# Side-chain replacements in a minibinder for a pectinesterase inhibitor-like protein

The target is a pectinesterase inhibitor-like protein from the mallow family, Malvaceae. Its binding site is a helical surface with many acidic side chains, a pair of arginines and some exposed hydrophobic residues.

Target sequence: MASLSRSSLLVALSFAIFFINPSFAKPRPNVTDAEIITICSKTPAPSFCLKVLSNETLHANQTSLHGLAKISIELALASADETQVEISPLIKQAENYTVREGYTLCSQNYQEAVASLKDAKRLLSKHDYRGVRVQALAALEEAEACEHDLRIPAFNPSPLHDKNEEFKHYCNIIWAITNRLVDYY

Starting minibinder, 89 residues: SIRERIRELKDEFLEIKRDLRNRLAGGDLTEEGLRRVSDAFEDLKRRVREFARRNDDRLDDDDDVVLRMILVTSERSLDQIRRELERLR

Predicted starting complex, target first:
Amino acid sequence: MASLSRSSLLVALSFAIFFINPSFAKPRPNVTDAEIITICSKTPAPSFCLKVLSNETLHANQTSLHGLAKISIELALASADETQVEISPLIKQAENYTVREGYTLCSQNYQEAVASLKDAKRLLSKHDYRGVRVQALAALEEAEACEHDLRIPAFNPSPLHDKNEEFKHYCNIIWAITNRLVDYY
Amino acid sequence: SIRERIRELKDEFLEIKRDLRNRLAGGDLTEEGLRRVSDAFEDLKRRVREFARRNDDRLDDDDDVVLRMILVTSERSLDQIRRELERLR
Repeated sequence: MASLSRSSLLVALSFAIFFINPSFAKPRPNVTDAEIITICSKTPAPSFCLKVLSNETLHANQTSLHGLAKISIELALASADETQVEISPLIKQAENYTVREGYTLCSQNYQEAVASLKDAKRLLSKHDYRGVRVQALAALEEAEACEHDLRIPAFNPSPLHDKNEEFKHYCNIIWAITNRLVDYY
Repeated sequence: SIRERIRELKDEFLEIKRDLRNRLAGGDLTEEGLRRVSDAFEDLKRRVREFARRNDDRLDDDDDVVLRMILVTSERSLDQIRRELERLR
């Protein structure tokens, strides 16, 4: 019974250990409530962040940081879609060229923000967390540009201010989660 | 300071992007105008790369993300300009 030599046994044991406790196949640990509090403390709007990430329907404590980043990108995409839906009638109902141009520029801003967030999702799937941060910042800057374009008296107060701030909050959540992913790994 | 220079580069980037958006929105799409915006993005990309190279030892992670954002989004804008130039021909 020398068919299981010491070398063969060591290979088989190594293979069994890998499949029982493989670091490559092991899912990342779930995010804790304390970790969510820490993440949100790193955002400019901690109460917004806590409301979003602690929402029961999100099940944030049943996913890894990587999964939470993916969820956060989807939330930002949904916010951008809702904002674009709100911009459409503002363009159609604009009283003059200056007002129409301002809302048209904001529509283009959110089209570019959506493109950046789609790239962020693709980069996240490749575990390129630094790339995700770049795209989250790019998306945030589009909402800032929309807000800036609406700072003239014709738009005061801007009907998009709250949506712009909400979208930027989602981008900041993506940023905070991916910063933790970069630091951790 | 390094941070002030990065802010200046980002502000320039945002102005070039605004110029492109105005041309696209207003229908003022001339080959000369689009080439001028394209040249501005290419020049900015060169200056951002040079700045990053010269100051590599003084840039933190947050600085690097801003500079990379400028480069990535400038390239996306350049791709859009190329498509618009093809459409005008």

The binder meets the site with helices 1 and 3. Each mutant is made from, and compared with, the best design so far, called the template. All structures and binding effects here come from calculation rather than experiment.

## Valine in place of Arg18

Arg18, on binder helix 1, forms a salt bridge with target Asp149. Is the valine mutant predicted to be a stronger binder?

No, it is a far weaker one. No reliable bound structure emerges, but a short, neutral valine cannot keep the bridge, which probably explains the loss.

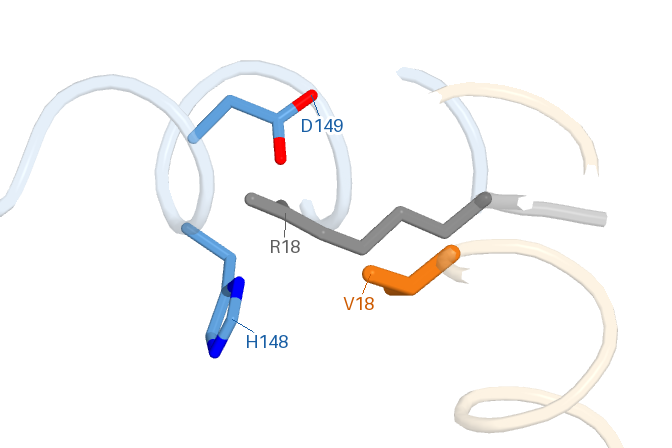
Valine (orange) in place of Arg18 (gray), with target His148 and Asp149 (blue). Here and below, any dashes link polar atoms that lie close in one sampled model; a bond that most other predictions lack is treated as absent in the text.

## Leucine in place of Met69

Met69, on binder helix 3, rests against target Leu137 and Ala138. Does leucine here enhance modelled binding?

No, binding is diminished, and the binder's placement is uncertain. Branched leucine may fit this hydrophobic patch less well than flexible methionine.

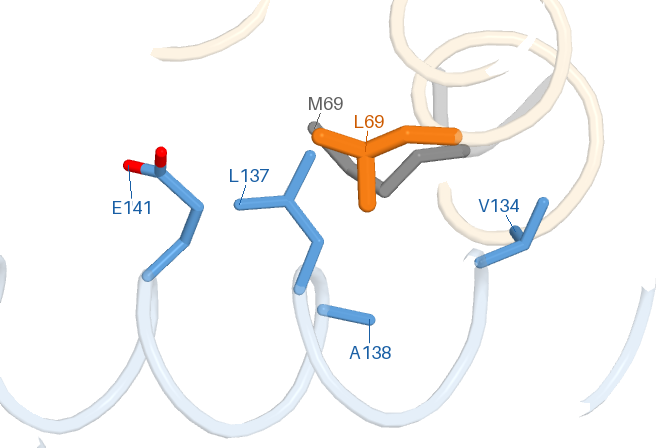
Leucine in place of Met69, with target Val134, Leu137, Ala138 and Glu141.

## Glutamine in place of Met69, lysine in place of Arg76

Along helix 3 from Met69 and its hydrophobic contacts, binder Arg76 hydrogen-bonds to target Ser116 and Gln135 and pairs with Asp119. Which way does predicted affinity move with glutamine at 69 and lysine at 76?

Downward, with no dependable geometry to inspect. Glutamine adds polarity and lysine offers fewer hydrogen bonds than arginine, so either could be responsible.

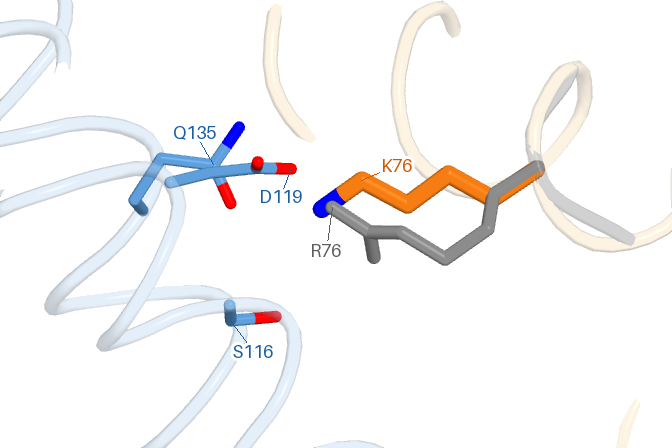
Lysine in place of Arg76, overlaid on the template's pose, with target Ser116, Asp119 and Gln135.

## Methionine in place of Arg21, glutamine in place of Arg76

Binder Arg21 lies against target Asn109 and pairs with Glu142, while Arg76 pairs with target Asp119. Do methionine at 21 and glutamine at 76 compromise predicted recognition?

Yes, recognition is compromised. The new contacts are unresolved, and the loss of either positive charge might be the cause.

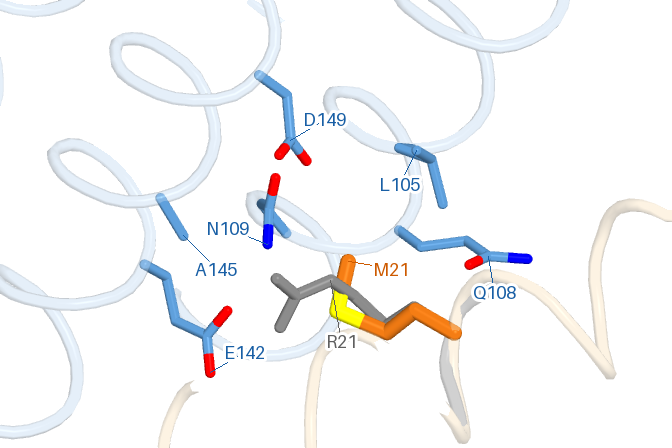
Methionine in place of Arg21, overlaid on the template's pose, near target Asn109 and Glu142.

## Proline in place of Asp61

Asp61, on binder helix 3, forms salt bridges with target Arg130 and Arg133. What is the computed consequence of proline here?

Binding is essentially unaltered. Proline only grazes target Arg133, suggesting that these bridges contribute little overall. The template keeps aspartate.

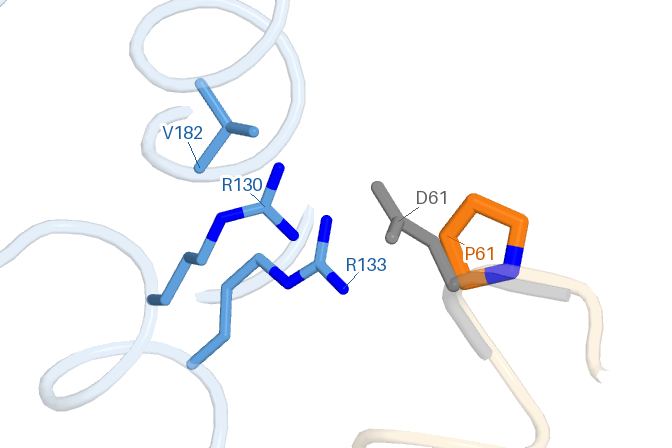
Proline in place of Asp61, with target Arg130, Arg133 and Val182.

## Leucine in place of Arg76

Binder Arg76 engages target Ser116, Asp119 and Gln135. Is a mutant with leucine here expected to bind more strongly than the template?

No, far more weakly. Although its bound arrangement is unclear, leucine's side chain can make none of those polar bonds, which suggests that Arg76 is an anchor.

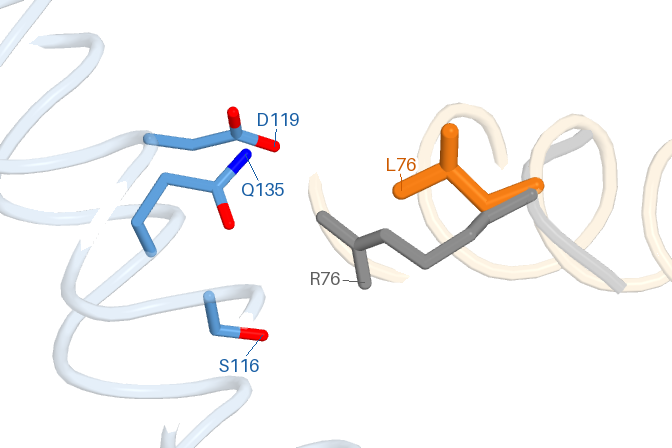
Leucine in place of Arg76, overlaid on the template's pose, with target Ser116, Asp119 and Gln135.

## Lysine in place of Arg21, arginine in place of Gly26

On binder helix 1, Arg21 contacts target Asn109 and Glu142, and Gly26 just brushes target Tyr97. Do lysine at 21 and arginine at 26 make a stronger predicted binder?

Yes, stronger, and this mutant becomes the template. Lys21 lies against target Leu105, hydrogen-bonds to Asn109 and pairs with Asp149. Arg26 forms a salt bridge with target Glu101, and binder Val65 gains contact with target Leu137. Extra positive charge plausibly suits this acidic region, though neither replacement can be credited alone.

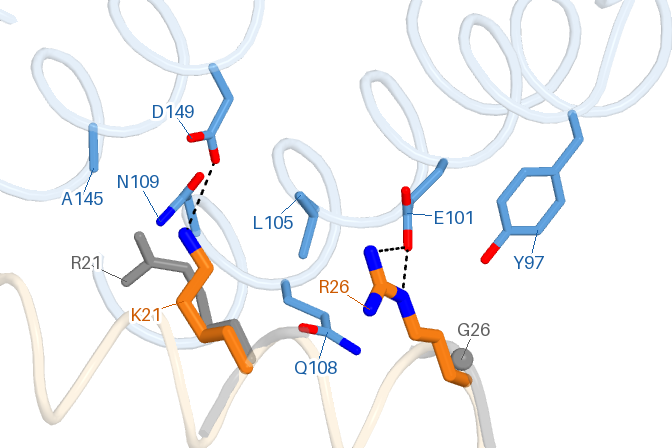
Lysine and arginine in place of Arg21 and Gly26, near target Glu101, Leu105, Asn109 and Asp149.

## Glutamate in place of Arg68

Arg68, on binder helix 3, leans on target Val134. Is modelled binding enhanced by glutamate here?

Yes, greatly, and Glu68 joins the template. It keeps the contact with target Val134, while binder Asp62 gains a salt bridge to target Arg133, and binder Val66 takes over from Val65 against target Leu137. The charge reversal probably relieves repulsion near target Arg130 and Arg133.

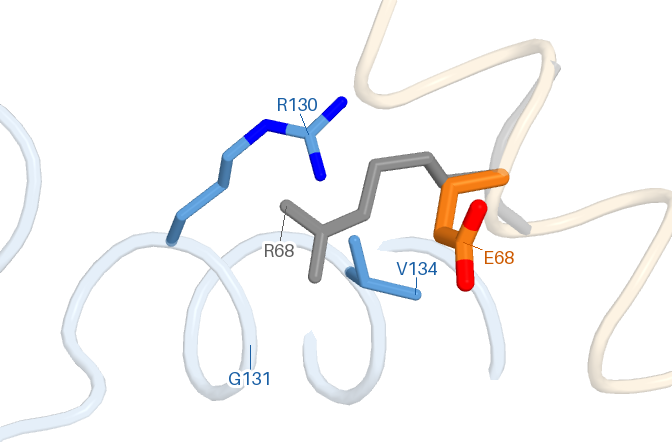
Glutamate in place of Arg68, with target Arg130, Gly131 and Val134.

## Leucine in place of Asp62

Binder Asp62 now pairs with target Arg133. Which way does computed affinity move with leucine here?

It stays about level, and the template is kept. Leucine settles against target Trp175, but binder Lys10 and Val66 lose their packing against target Glu141 and Leu137, respectively. Gains and losses may cancel.

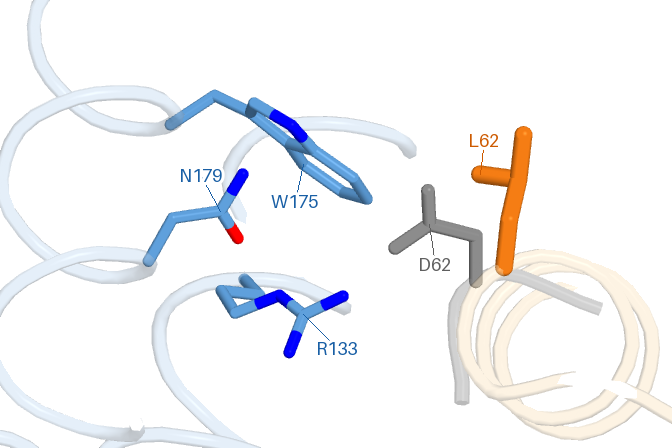
Leucine in place of Asp62, with target Arg133, Trp175 and Asn179.

## Arginine in place of Asp64

Asp64, on binder helix 3, scarcely reaches target Arg130. Does arginine here compromise predicted recognition?

No, recognition is practically unaffected, and Asp64 stays. The new side chain lies against target Arg130, where like charges may offset the added contact.

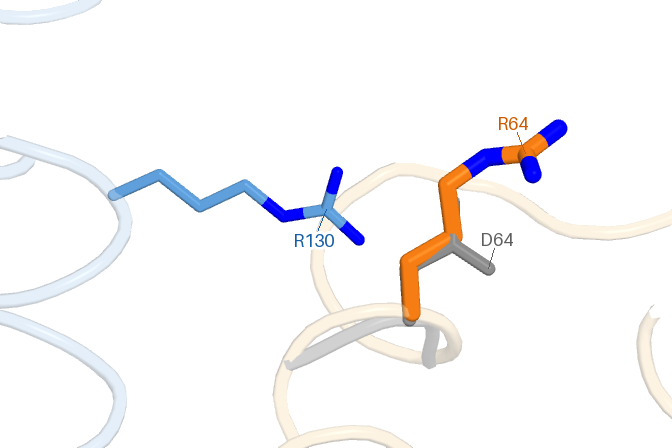
Arginine in place of Asp64, with target Arg130.

## Arginine in place of Asn22

Asn22, on binder helix 1, makes glancing contact with target Leu105. What does arginine here do to modelled binding?

It enhances binding and is carried forward. Arg22 rests on target Leu105 and forms salt bridges with Glu101 and Asp149. A long, positive side chain seems to suit a hydrophobic spot flanked by acids.

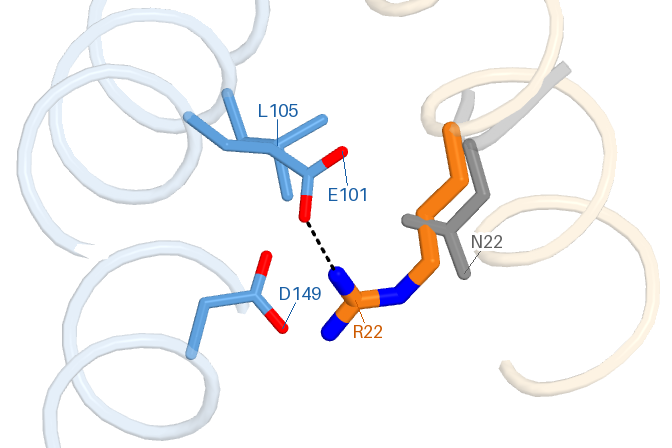
Arginine in place of Asn22, with target Glu101, Leu105 and Asp149.

## Arginine in place of Lys21, isoleucine in place of Asp61

In this template, Lys21 pairs with target Glu112, and Asp61 with target Arg130. Is the mutant with arginine at 21 and isoleucine at 61 predicted to bind more strongly?

No, about equally, so the template stands. Arg21 meets target Gln108 and pairs with Glu142, Ile61 skims target Arg133, and binder Glu68 gains contact with target Arg130. Both positions appear tolerant, though opposing effects could be hidden.

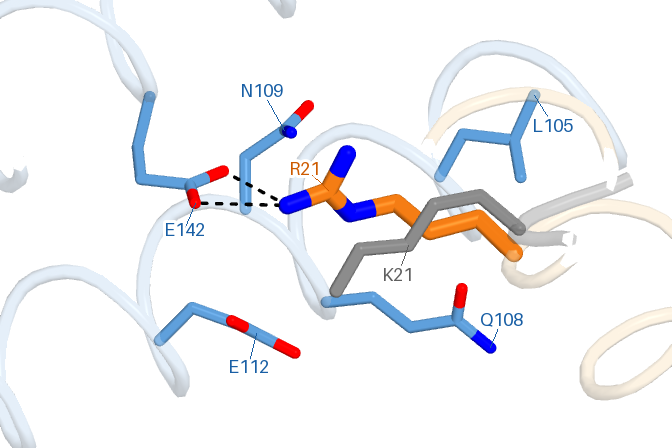
Arginine in place of Lys21, near target Gln108, Glu112 and Glu142.

## Arginine in place of Asp64, with Arg22 present

Binder Asp64 now has no consistent target contact. Does arginine here give a stronger computed binder?

No, it binds about as well and is not kept. It hardly reaches target Arg130, as befits a position at the interface's edge.

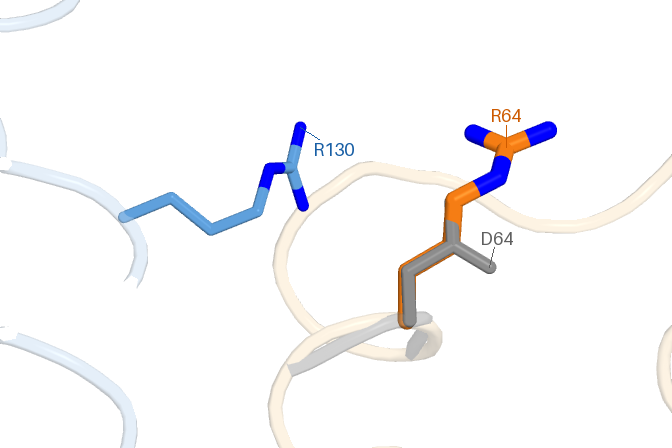
Arginine in place of Asp64, beside target Arg130.

## Phenylalanine in place of Lys17, asparagine in place of Val72

Lys17, on binder helix 1, bridges target Glu112 and Glu142, while Val72, on helix 3, lightly touches target Val134 and Gln135. Do phenylalanine at 17 and asparagine at 72 enhance predicted binding?

No, it is sharply diminished. Phe17 lies against target Glu142, Asn72 hydrogen-bonds to target Gln135, and binder Glu68 pairs with target Arg130. However, the lysine's bridges vanish, as does the one from binder Arg18 to target Asp149. Those losses probably dominate, but the two replacements cannot be judged separately.

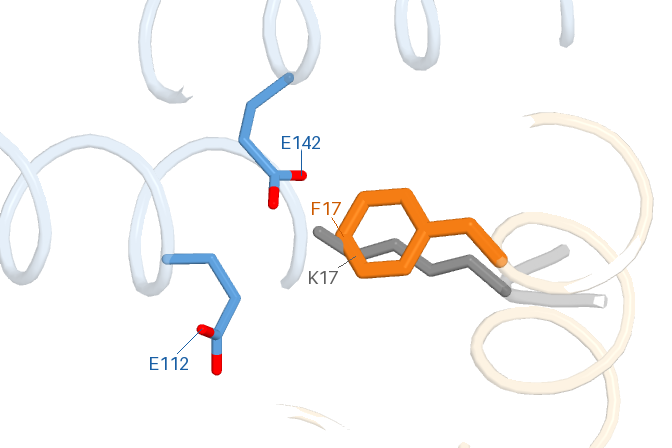
Phenylalanine in place of Lys17, with target Glu112 and Glu142.

## Phenylalanine in place of Val65

Val65, on binder helix 3, nestles among target Arg133, Val134 and Trp175. Which way does modelled affinity move with phenylalanine here?

Steeply downward. The ring keeps those neighbours and adds target Arg130, which also pairs with binder Glu68. Yet binder Lys17, Asp62 and Val66 lose their respective links to target Glu112, Arg133 and Leu137, suggesting that the extra bulk shifts the binder.

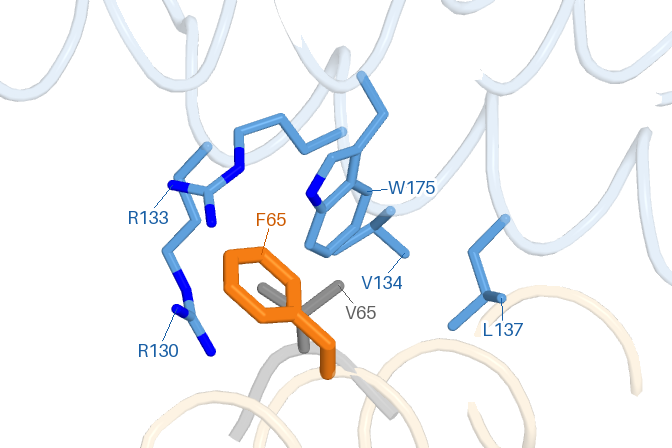
Phenylalanine in place of Val65, near target Arg130, Arg133, Val134 and Trp175.

## Asparagine in place of Lys21, lysine in place of Arg22

Binder Lys21 pairs with target Glu112, and Arg22 contacts target Glu101, Leu105 and Asp149. Do asparagine at 21 and lysine at 22 compromise predicted recognition?

No, it is largely unaffected, and the template stays. Asn21 makes only faint contacts, Lys22 still rests on target Leu105, and binder Arg18 loses a hydrogen bond to target His148. The contacts do not explain why shedding the salt bridges costs so little.

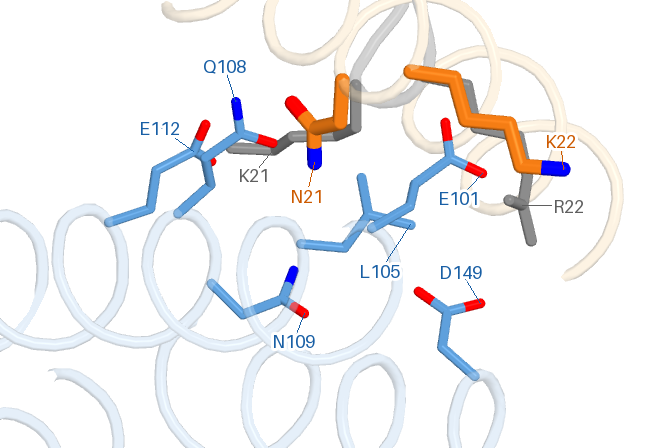
Asparagine and lysine in place of Lys21 and Arg22, near target Glu101, Leu105, Glu112 and Asp149.

## What this target wants from a binder

The best design carries Lys21, Arg22, Arg26 and Glu68. It is predicted to bind far better than the start, with a confidently modelled interface.

Its sequence: SIRERIRELKDEFLEIKRDLKRRLARGDLTEEGLRRVSDAFEDLKRRVREFARRNDDRLDDDDDVVLEMILVTSERSLDQIRRELERLR

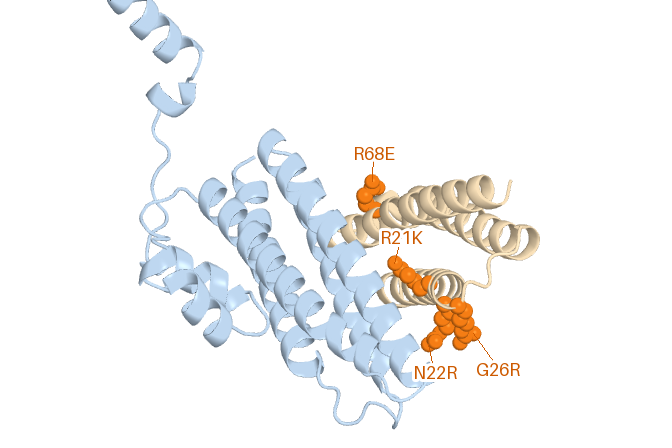
The final complex, with the target pale blue, the binder pale orange and the side chains that differ from the start as orange spheres.

On binder helix 1, the predictions favor long, positive side chains facing the target's acids: Arg18 for target Asp149, and arginine or perhaps lysine at 22, over target Leu105. Lys17 and Arg26 fit this pattern, though their evidence comes from paired replacements.

On helix 3, they favor compact valine at 65 and flexible methionine at 69 against the hydrophobic patch, glutamate at 68 near the target's arginines, and Arg76 for target Ser116, Asp119 and Gln135. Binder positions 61, 62, 64 and probably 21 are more forgiving. The changes to avoid are hydrophobic replacements at 18 or 76, a bulky ring at 65, arginine at 68 and leucine at 69.